Engineer: What is the target, and what is being fitted to it?

Analyst: The target is a bacterial HD domain-containing protein; the sequence may be one domain of a longer chain. The binder is a nanobody, a single antibody domain that makes contact mainly through three loops, CDR1 to CDR3.

Engineer: These are the starting sequences, with residues numbered sequentially along each chain.
Target: MGITDARRMRYRIAQFIQAVLASTTSLNAAEVAEVRAHLPETAWPLFSAMSGTDRRHSLRVLHALQRSGAVHPALAQAALLHDCAKHEAVRLWHRVAVVVVKAFRPGWLARFADTSAPVRTDWRYPLWAHVNHPQRGAAMAAAAGCDPLAVTLIRHHQDVGPAPTGDPWTDQLLLALQAADDDN
Starting nanobody: EVQLVESGGGLVQAGGFLRLSCELRGSKRRRNGMAWFRQAPGKEREFVAGMTYETLYAEFVKGRFTISRDNAKSTVYLQMSSLKPEDTAIYFCARVYAMFEDVSESMVNYWGRGTQVTVSS

Analyst: All structures and binding verdicts here are computed, not measured, so whether any design really binds is unknown.

Engineer: What does the site look like?

Analyst: It is mostly helical, with two loops. Target L65, L173, L175 and several alanines offer greasy surface; P162, P164, P168 and W169 form a second nonpolar area. Q172 and Q178 are polar, and D171, D182 and D183 are acidic. In the starting model, binder CDR1 lies near Q178 and D182, CDR2 near the prolines and Q172, and CDR3 reaches from S68 to D183.

Engineer: The first candidate carries one swap in CDR1, N32→Y. What does N32 do?

Analyst: Very little: it only grazes target L175. The candidate underperforms the working design in silico by a wide margin. The model gives no reliable placement for Y32, so its contacts can't be read. Perhaps the much larger aromatic side chain is hard to accommodate there.

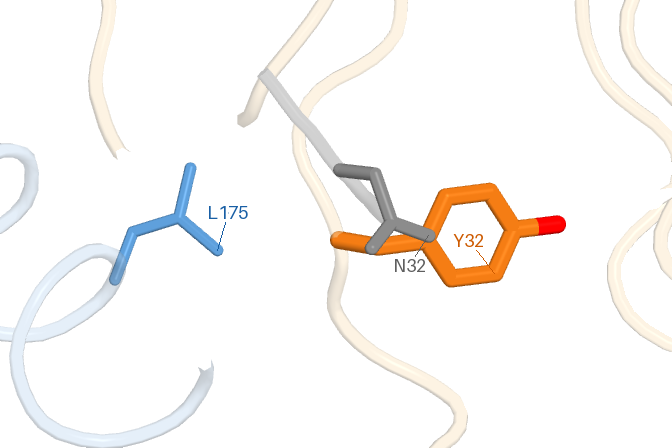
Close-up of N32→Y, with the old side chain in gray, the new one in orange and target L175 in blue. Only one of the repeated predictions is pictured each time, with dashes for its possible hydrogen bonds; the text counts only contacts that most of the models share.

Engineer: So the start remains the working design. Next come K28→A in CDR1 and Y53→N in CDR2, together.

Analyst: K28 rests against target D182. Y53 hydrogen-bonds to the backbone of G161 and lies against P162, D171 and L175. This pair is strongly disfavored by the calculation, and again no dependable pose emerges. Together the swaps remove a positive charge near an aspartate and an aromatic ring near a proline; which loss matters more can't be told.

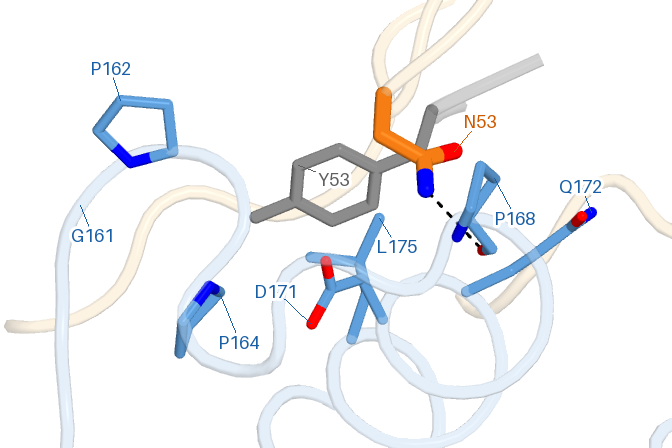
Close-up of Y53→N, with target G161, P162, P164, P168, D171, Q172 and L175.

Engineer: The working design is still the start. Now E54→I, also in CDR2.

Analyst: E54 sits against target P168, a charged side chain beside a nonpolar one. The candidate outperforms the working design in silico, and by a large margin. I54 keeps P168 and adds W169 and Q172, while neighboring Y53 gains P164 and Q172. The likely reason is that a greasy side chain suits the proline and tryptophan better than a charged one does.

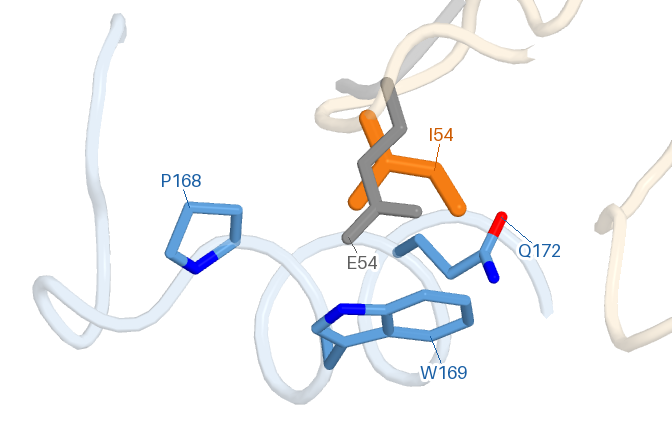
Close-up of E54→I, with target P168, W169 and Q172.

Engineer: I54 is carried forward, then. The next candidate pairs R31→N in CDR1 with T52→S in CDR2.

Analyst: R31 lies along target L175, and T52 hydrogen-bonds to Q172. In silico, this candidate falls far short of the working design. S52 keeps the hydrogen bond, but N31 only skims L175 and Q178. R29 also loses its hydrogen bond to Q178, and Y53 loses P168. Asparagine's shorter, uncharged side chain may be part of the cause, though the swaps weren't separated.

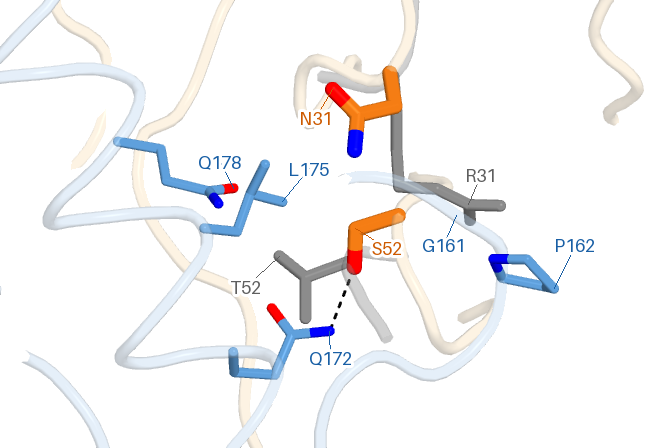
Close-up of R31→N and T52→S, with target G161, P162, Q172, L175 and Q178.

Engineer: R31 and T52 stay. What about two CDR3 swaps, F100→I and S106→D?

Analyst: F100 covers target A70, V71 and L173, while S106 merely brushes R67, S68 and G69. The calculation disfavors the pair heavily, without a trustworthy pose to inspect. One plausible factor is the loss of the broad aromatic ring over that nonpolar patch, but the new charge at 106 could equally be to blame.

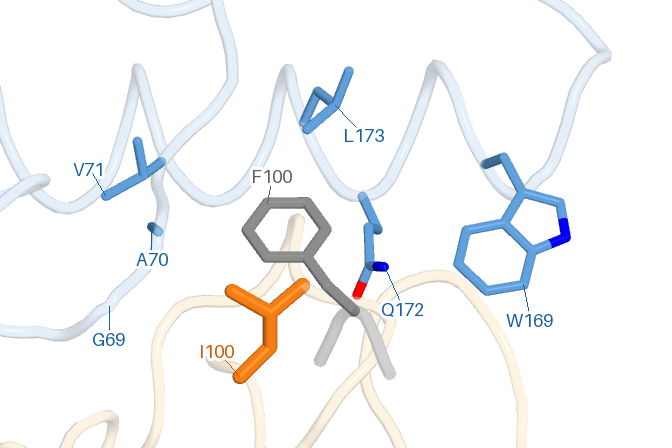
Close-up of F100→I, laid onto the earlier design's pose, with target G69, A70, V71, W169, Q172 and L173.

Engineer: Both revert. The next candidate has K28→W in CDR1 and Y97→F in CDR3.

Analyst: K28 now makes only slight contact with target D182. Y97 is far busier: it nestles among A64, L65, S68, A176, A179 and A180, and hydrogen-bonds to D183. The candidate underperforms by a wide margin in silico, and its placement is too uncertain to read. Phenylalanine keeps the ring but has no hydroxyl for D183, which may contribute; the tryptophan swap clouds the case.

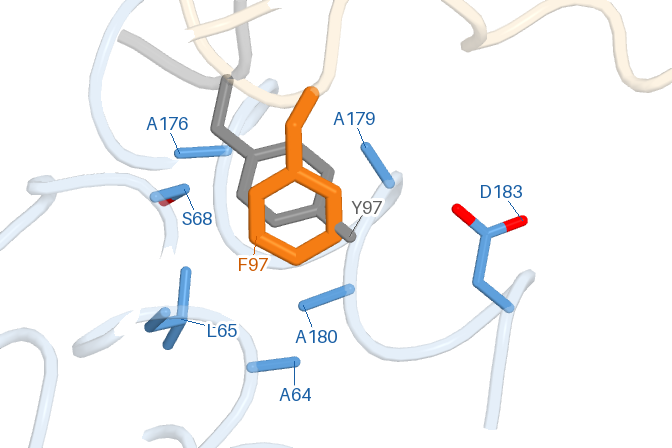
Close-up of Y97→F, with target A64, L65, S68, A176, A179, A180 and D183.

Engineer: K28 and Y97 are kept. N32→Y comes round again, this time with I54 in place. Does the new background matter?

Analyst: N32 still just grazes target L175. The swap is once more disfavored by the calculation, by a large margin, and Y32 again has no reliable pose. The same inference holds: the added bulk may be poorly tolerated, with or without I54.

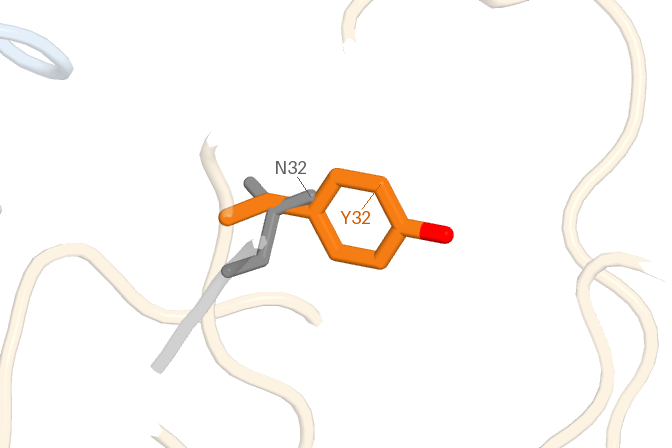
Close-up of N32→Y on the I54 background, where no target residue is close enough to be drawn.

Engineer: N32 stays. Next, two CDR3 swaps, M99→L and M107→Q.

Analyst: M99 hydrogen-bonds to target Q172 through its own backbone, and M107 has marginal contact with S68. This candidate is favored by the calculation, a plain gain. Yet the listed contacts hardly change: L99 keeps the backbone hydrogen bond, and Q107 still only touches the edge of S68. They don't explain the improvement, nor show which swap brings it.

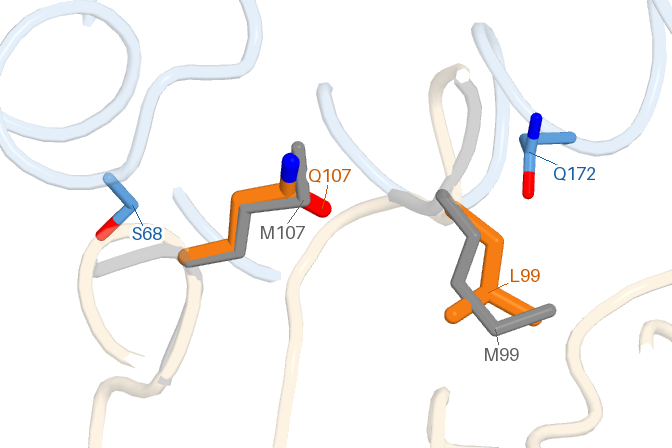
Close-up of M99→L and M107→Q, with the old binder laid onto the new pose and target S68 and Q172.

Engineer: L99 and Q107 join the working design. The following candidate changes one of them: L99→G.

Analyst: L99 holds target Q172 by a backbone hydrogen bond, which glycine could make in principle. Even so, the candidate does far worse than the working design in silico, and no confident placement survives. Glycine has no side chain and makes the backbone more flexible, so the loop may hold its shape less well.

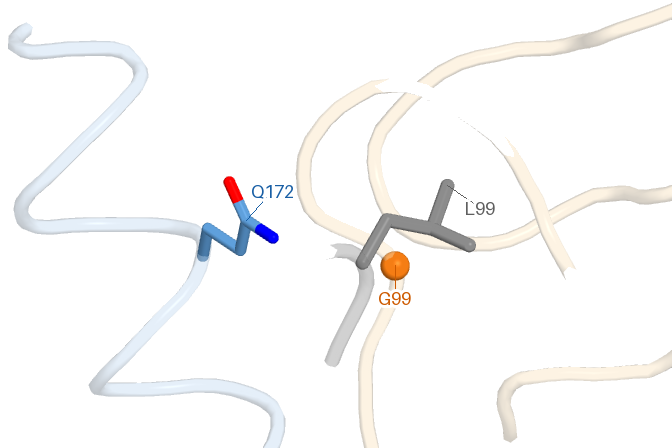
Close-up of L99→G, with target Q172.

Engineer: L99 is retained. Now Y53→V in CDR2 with R95→N in CDR3.

Analyst: Y53 hydrogen-bonds to the backbone of target G161 and touches P162, P164, P168, D171, Q172 and L175. R95 forms a salt bridge with D183. The pair is strongly disfavored by the calculation. V53 keeps D171, Q172 and L175 but loses the prolines and the hydrogen bond, and N95 finds no steady partner. R29 and R30 form new salt bridges with D183 and D181, evidently not enough to compensate. Losing a positive charge opposite D183 is a likely cost, alongside the loss of the tyrosine.

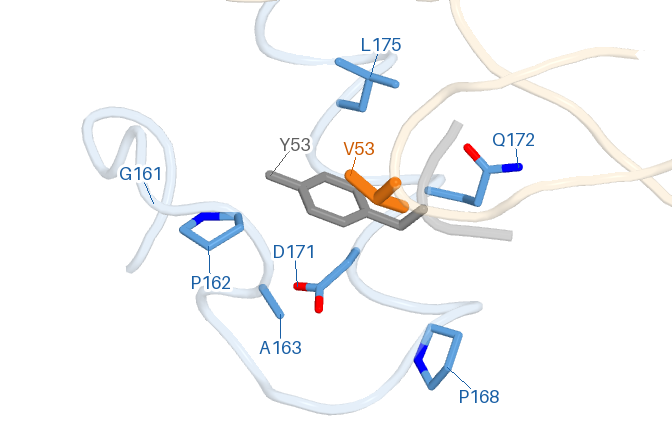
Close-up of Y53→V, with target G161, P162, A163, P168, D171, Q172 and L175.

Engineer: Both originals return. What of Y53→E together with F100→Q?

Analyst: Y53's contacts are as before; F100 lies over target A70, V71, W169 and L173. The outcome is a large drop in silico. The binder shifts, E53 keeps only L175, and Q100 just skims S68 and G69. Both swaps put polar side chains where aromatic ones met nonpolar surface, which probably hurts, though their shares can't be divided.

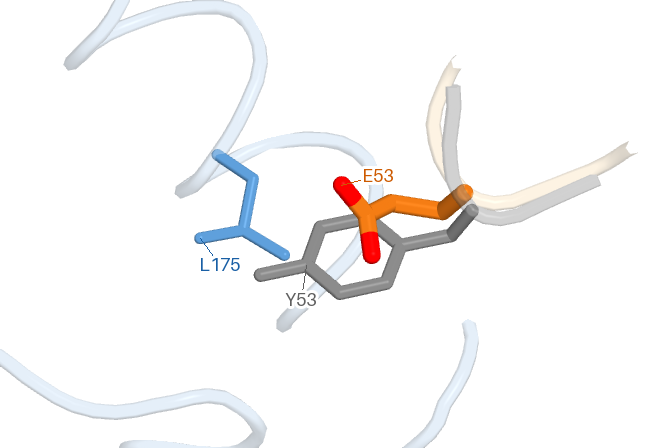
Close-up of Y53→E, with the old binder laid onto the new pose and target L175.

Engineer: Y53 and F100 remain. Next are R31→N in CDR1 and N109→V in CDR3.

Analyst: R31 rests on target L175, and N109 hydrogen-bonds to S68. The candidate underperforms the working design, plainly rather than drastically. N31 hardly reaches L175; V109 still touches S68, but a valine side chain can't hydrogen-bond. The pose also shifts, and R29 loses Q178. The lost polar contact may matter, but the pairing leaves that open.

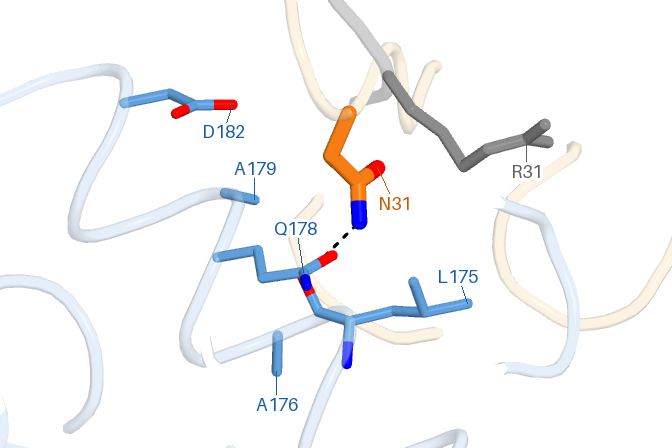
Close-up of R31→N, with the old binder laid onto the new pose and target L175, A176, Q178, A179 and D182.

Engineer: Neither swap is kept. Y53→L now comes alone. Is a greasy side chain enough there?

Analyst: The calculation says no, by a wide margin. L53 retains target D171 and L175 but loses the prolines, Q172 and the hydrogen bond to G161's backbone. R29 moves from Q178 and D182 to D183. Leucine is nonpolar but has neither ring nor hydroxyl, a likely reason it can't replace tyrosine.

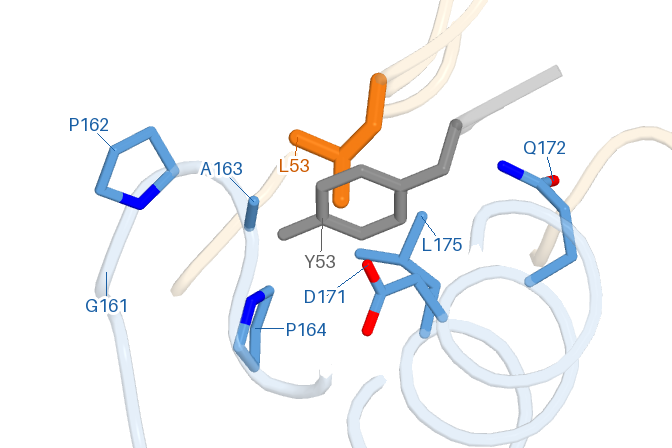
Close-up of Y53→L, with target G161, P162, A163, P164, D171, Q172 and L175.

Engineer: Y53 stays. Then Y53→L with I54→M?

Analyst: I54 touches target P168, W169 and Q172, beside Y53's broad contact area. This candidate, too, is far behind in silico. L53 again keeps just D171 and L175, and M54 keeps only Q172. Since Y53→L alone is already heavily disfavored, the methionine's own effect can't be judged.

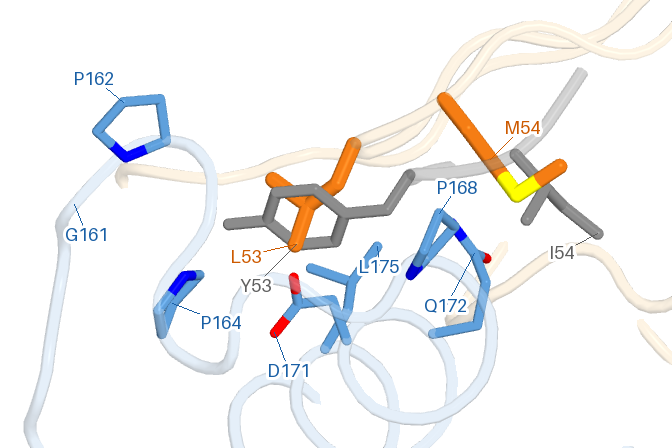
Close-up of Y53→L and I54→M, with target G161, P162, P164, P168, D171, Q172 and L175.

Engineer: Both revert. And Y53→L with F100→R?

Analyst: The residues being replaced make the same contacts as before. The pair is strongly disfavored by the calculation. L53 holds P162, D171, Q172 and L175 this time, yet still lacks the hydrogen bond to G161. R100 only skims S68 and G69, and the binder shifts. A charged side chain probably suits F100's nonpolar patch poorly, but Y53→L may account for much of the loss.

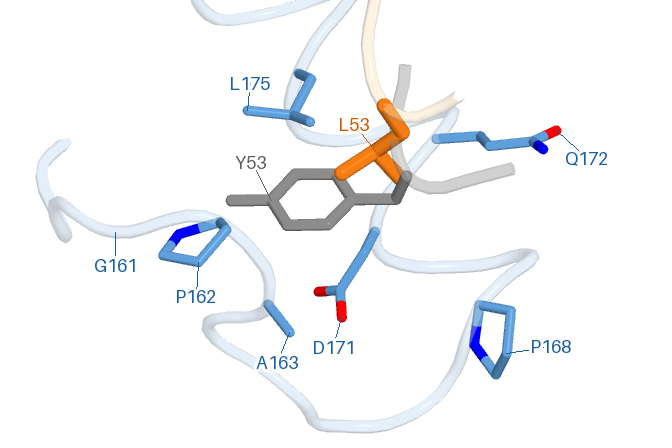
Close-up of Y53→L in the candidate that also carries F100→R, with target G161, P162, A163, P168, D171, Q172 and L175.

Engineer: Which design finishes best?

Analyst: The one carrying E54→I, M99→L and M107→Q. It far outperforms the start in silico, and its interface is modelled with moderate confidence.
Final nanobody: EVQLVESGGGLVQAGGFLRLSCELRGSKRRRNGMAWFRQAPGKEREFVAGMTYITLYAEFVKGRFTISRDNAKSTVYLQMSSLKPEDTAIYFCARVYALFEDVSESQVNYWGRGTQVTVSS

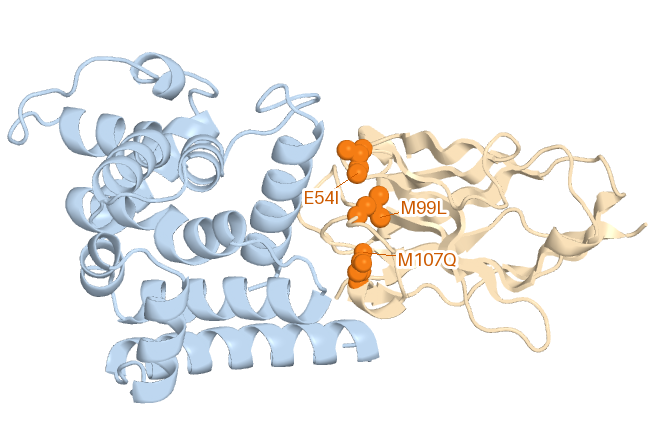
The whole final complex, with the target in pale blue, the binder in pale orange and the side chains that differ from the start as orange spheres.

Engineer: What does this target want from a binder?

Analyst: The predictions favor tyrosine at binder position 53, able to meet the prolines and hydrogen-bond to G161's backbone. Leucine fails there even alone; asparagine, valine and glutamate fail in pairs. Position 54 favors a nonpolar side chain against P168 and W169: isoleucine clearly beats glutamate, while methionine is unresolved.

Engineer: And the other loops?

Analyst: In CDR3, keep an aromatic at 100 over A70, V71, W169 and L173, tyrosine at 97 in its alanine-lined pocket near D183, and a positive charge at 95 facing D183. Those three rest on paired swaps, so they are less certain. Leucine at 99 is favored over glycine. In CDR1, R29 offers positive charge to D182 and a hydrogen bond to Q178, but was never swapped itself. Keeping R31 is sensible, though it too was tested only in pairs. Avoid tyrosine at 32, which fails on both backgrounds, and be wary of trading aromatic contacts for polar or charged ones.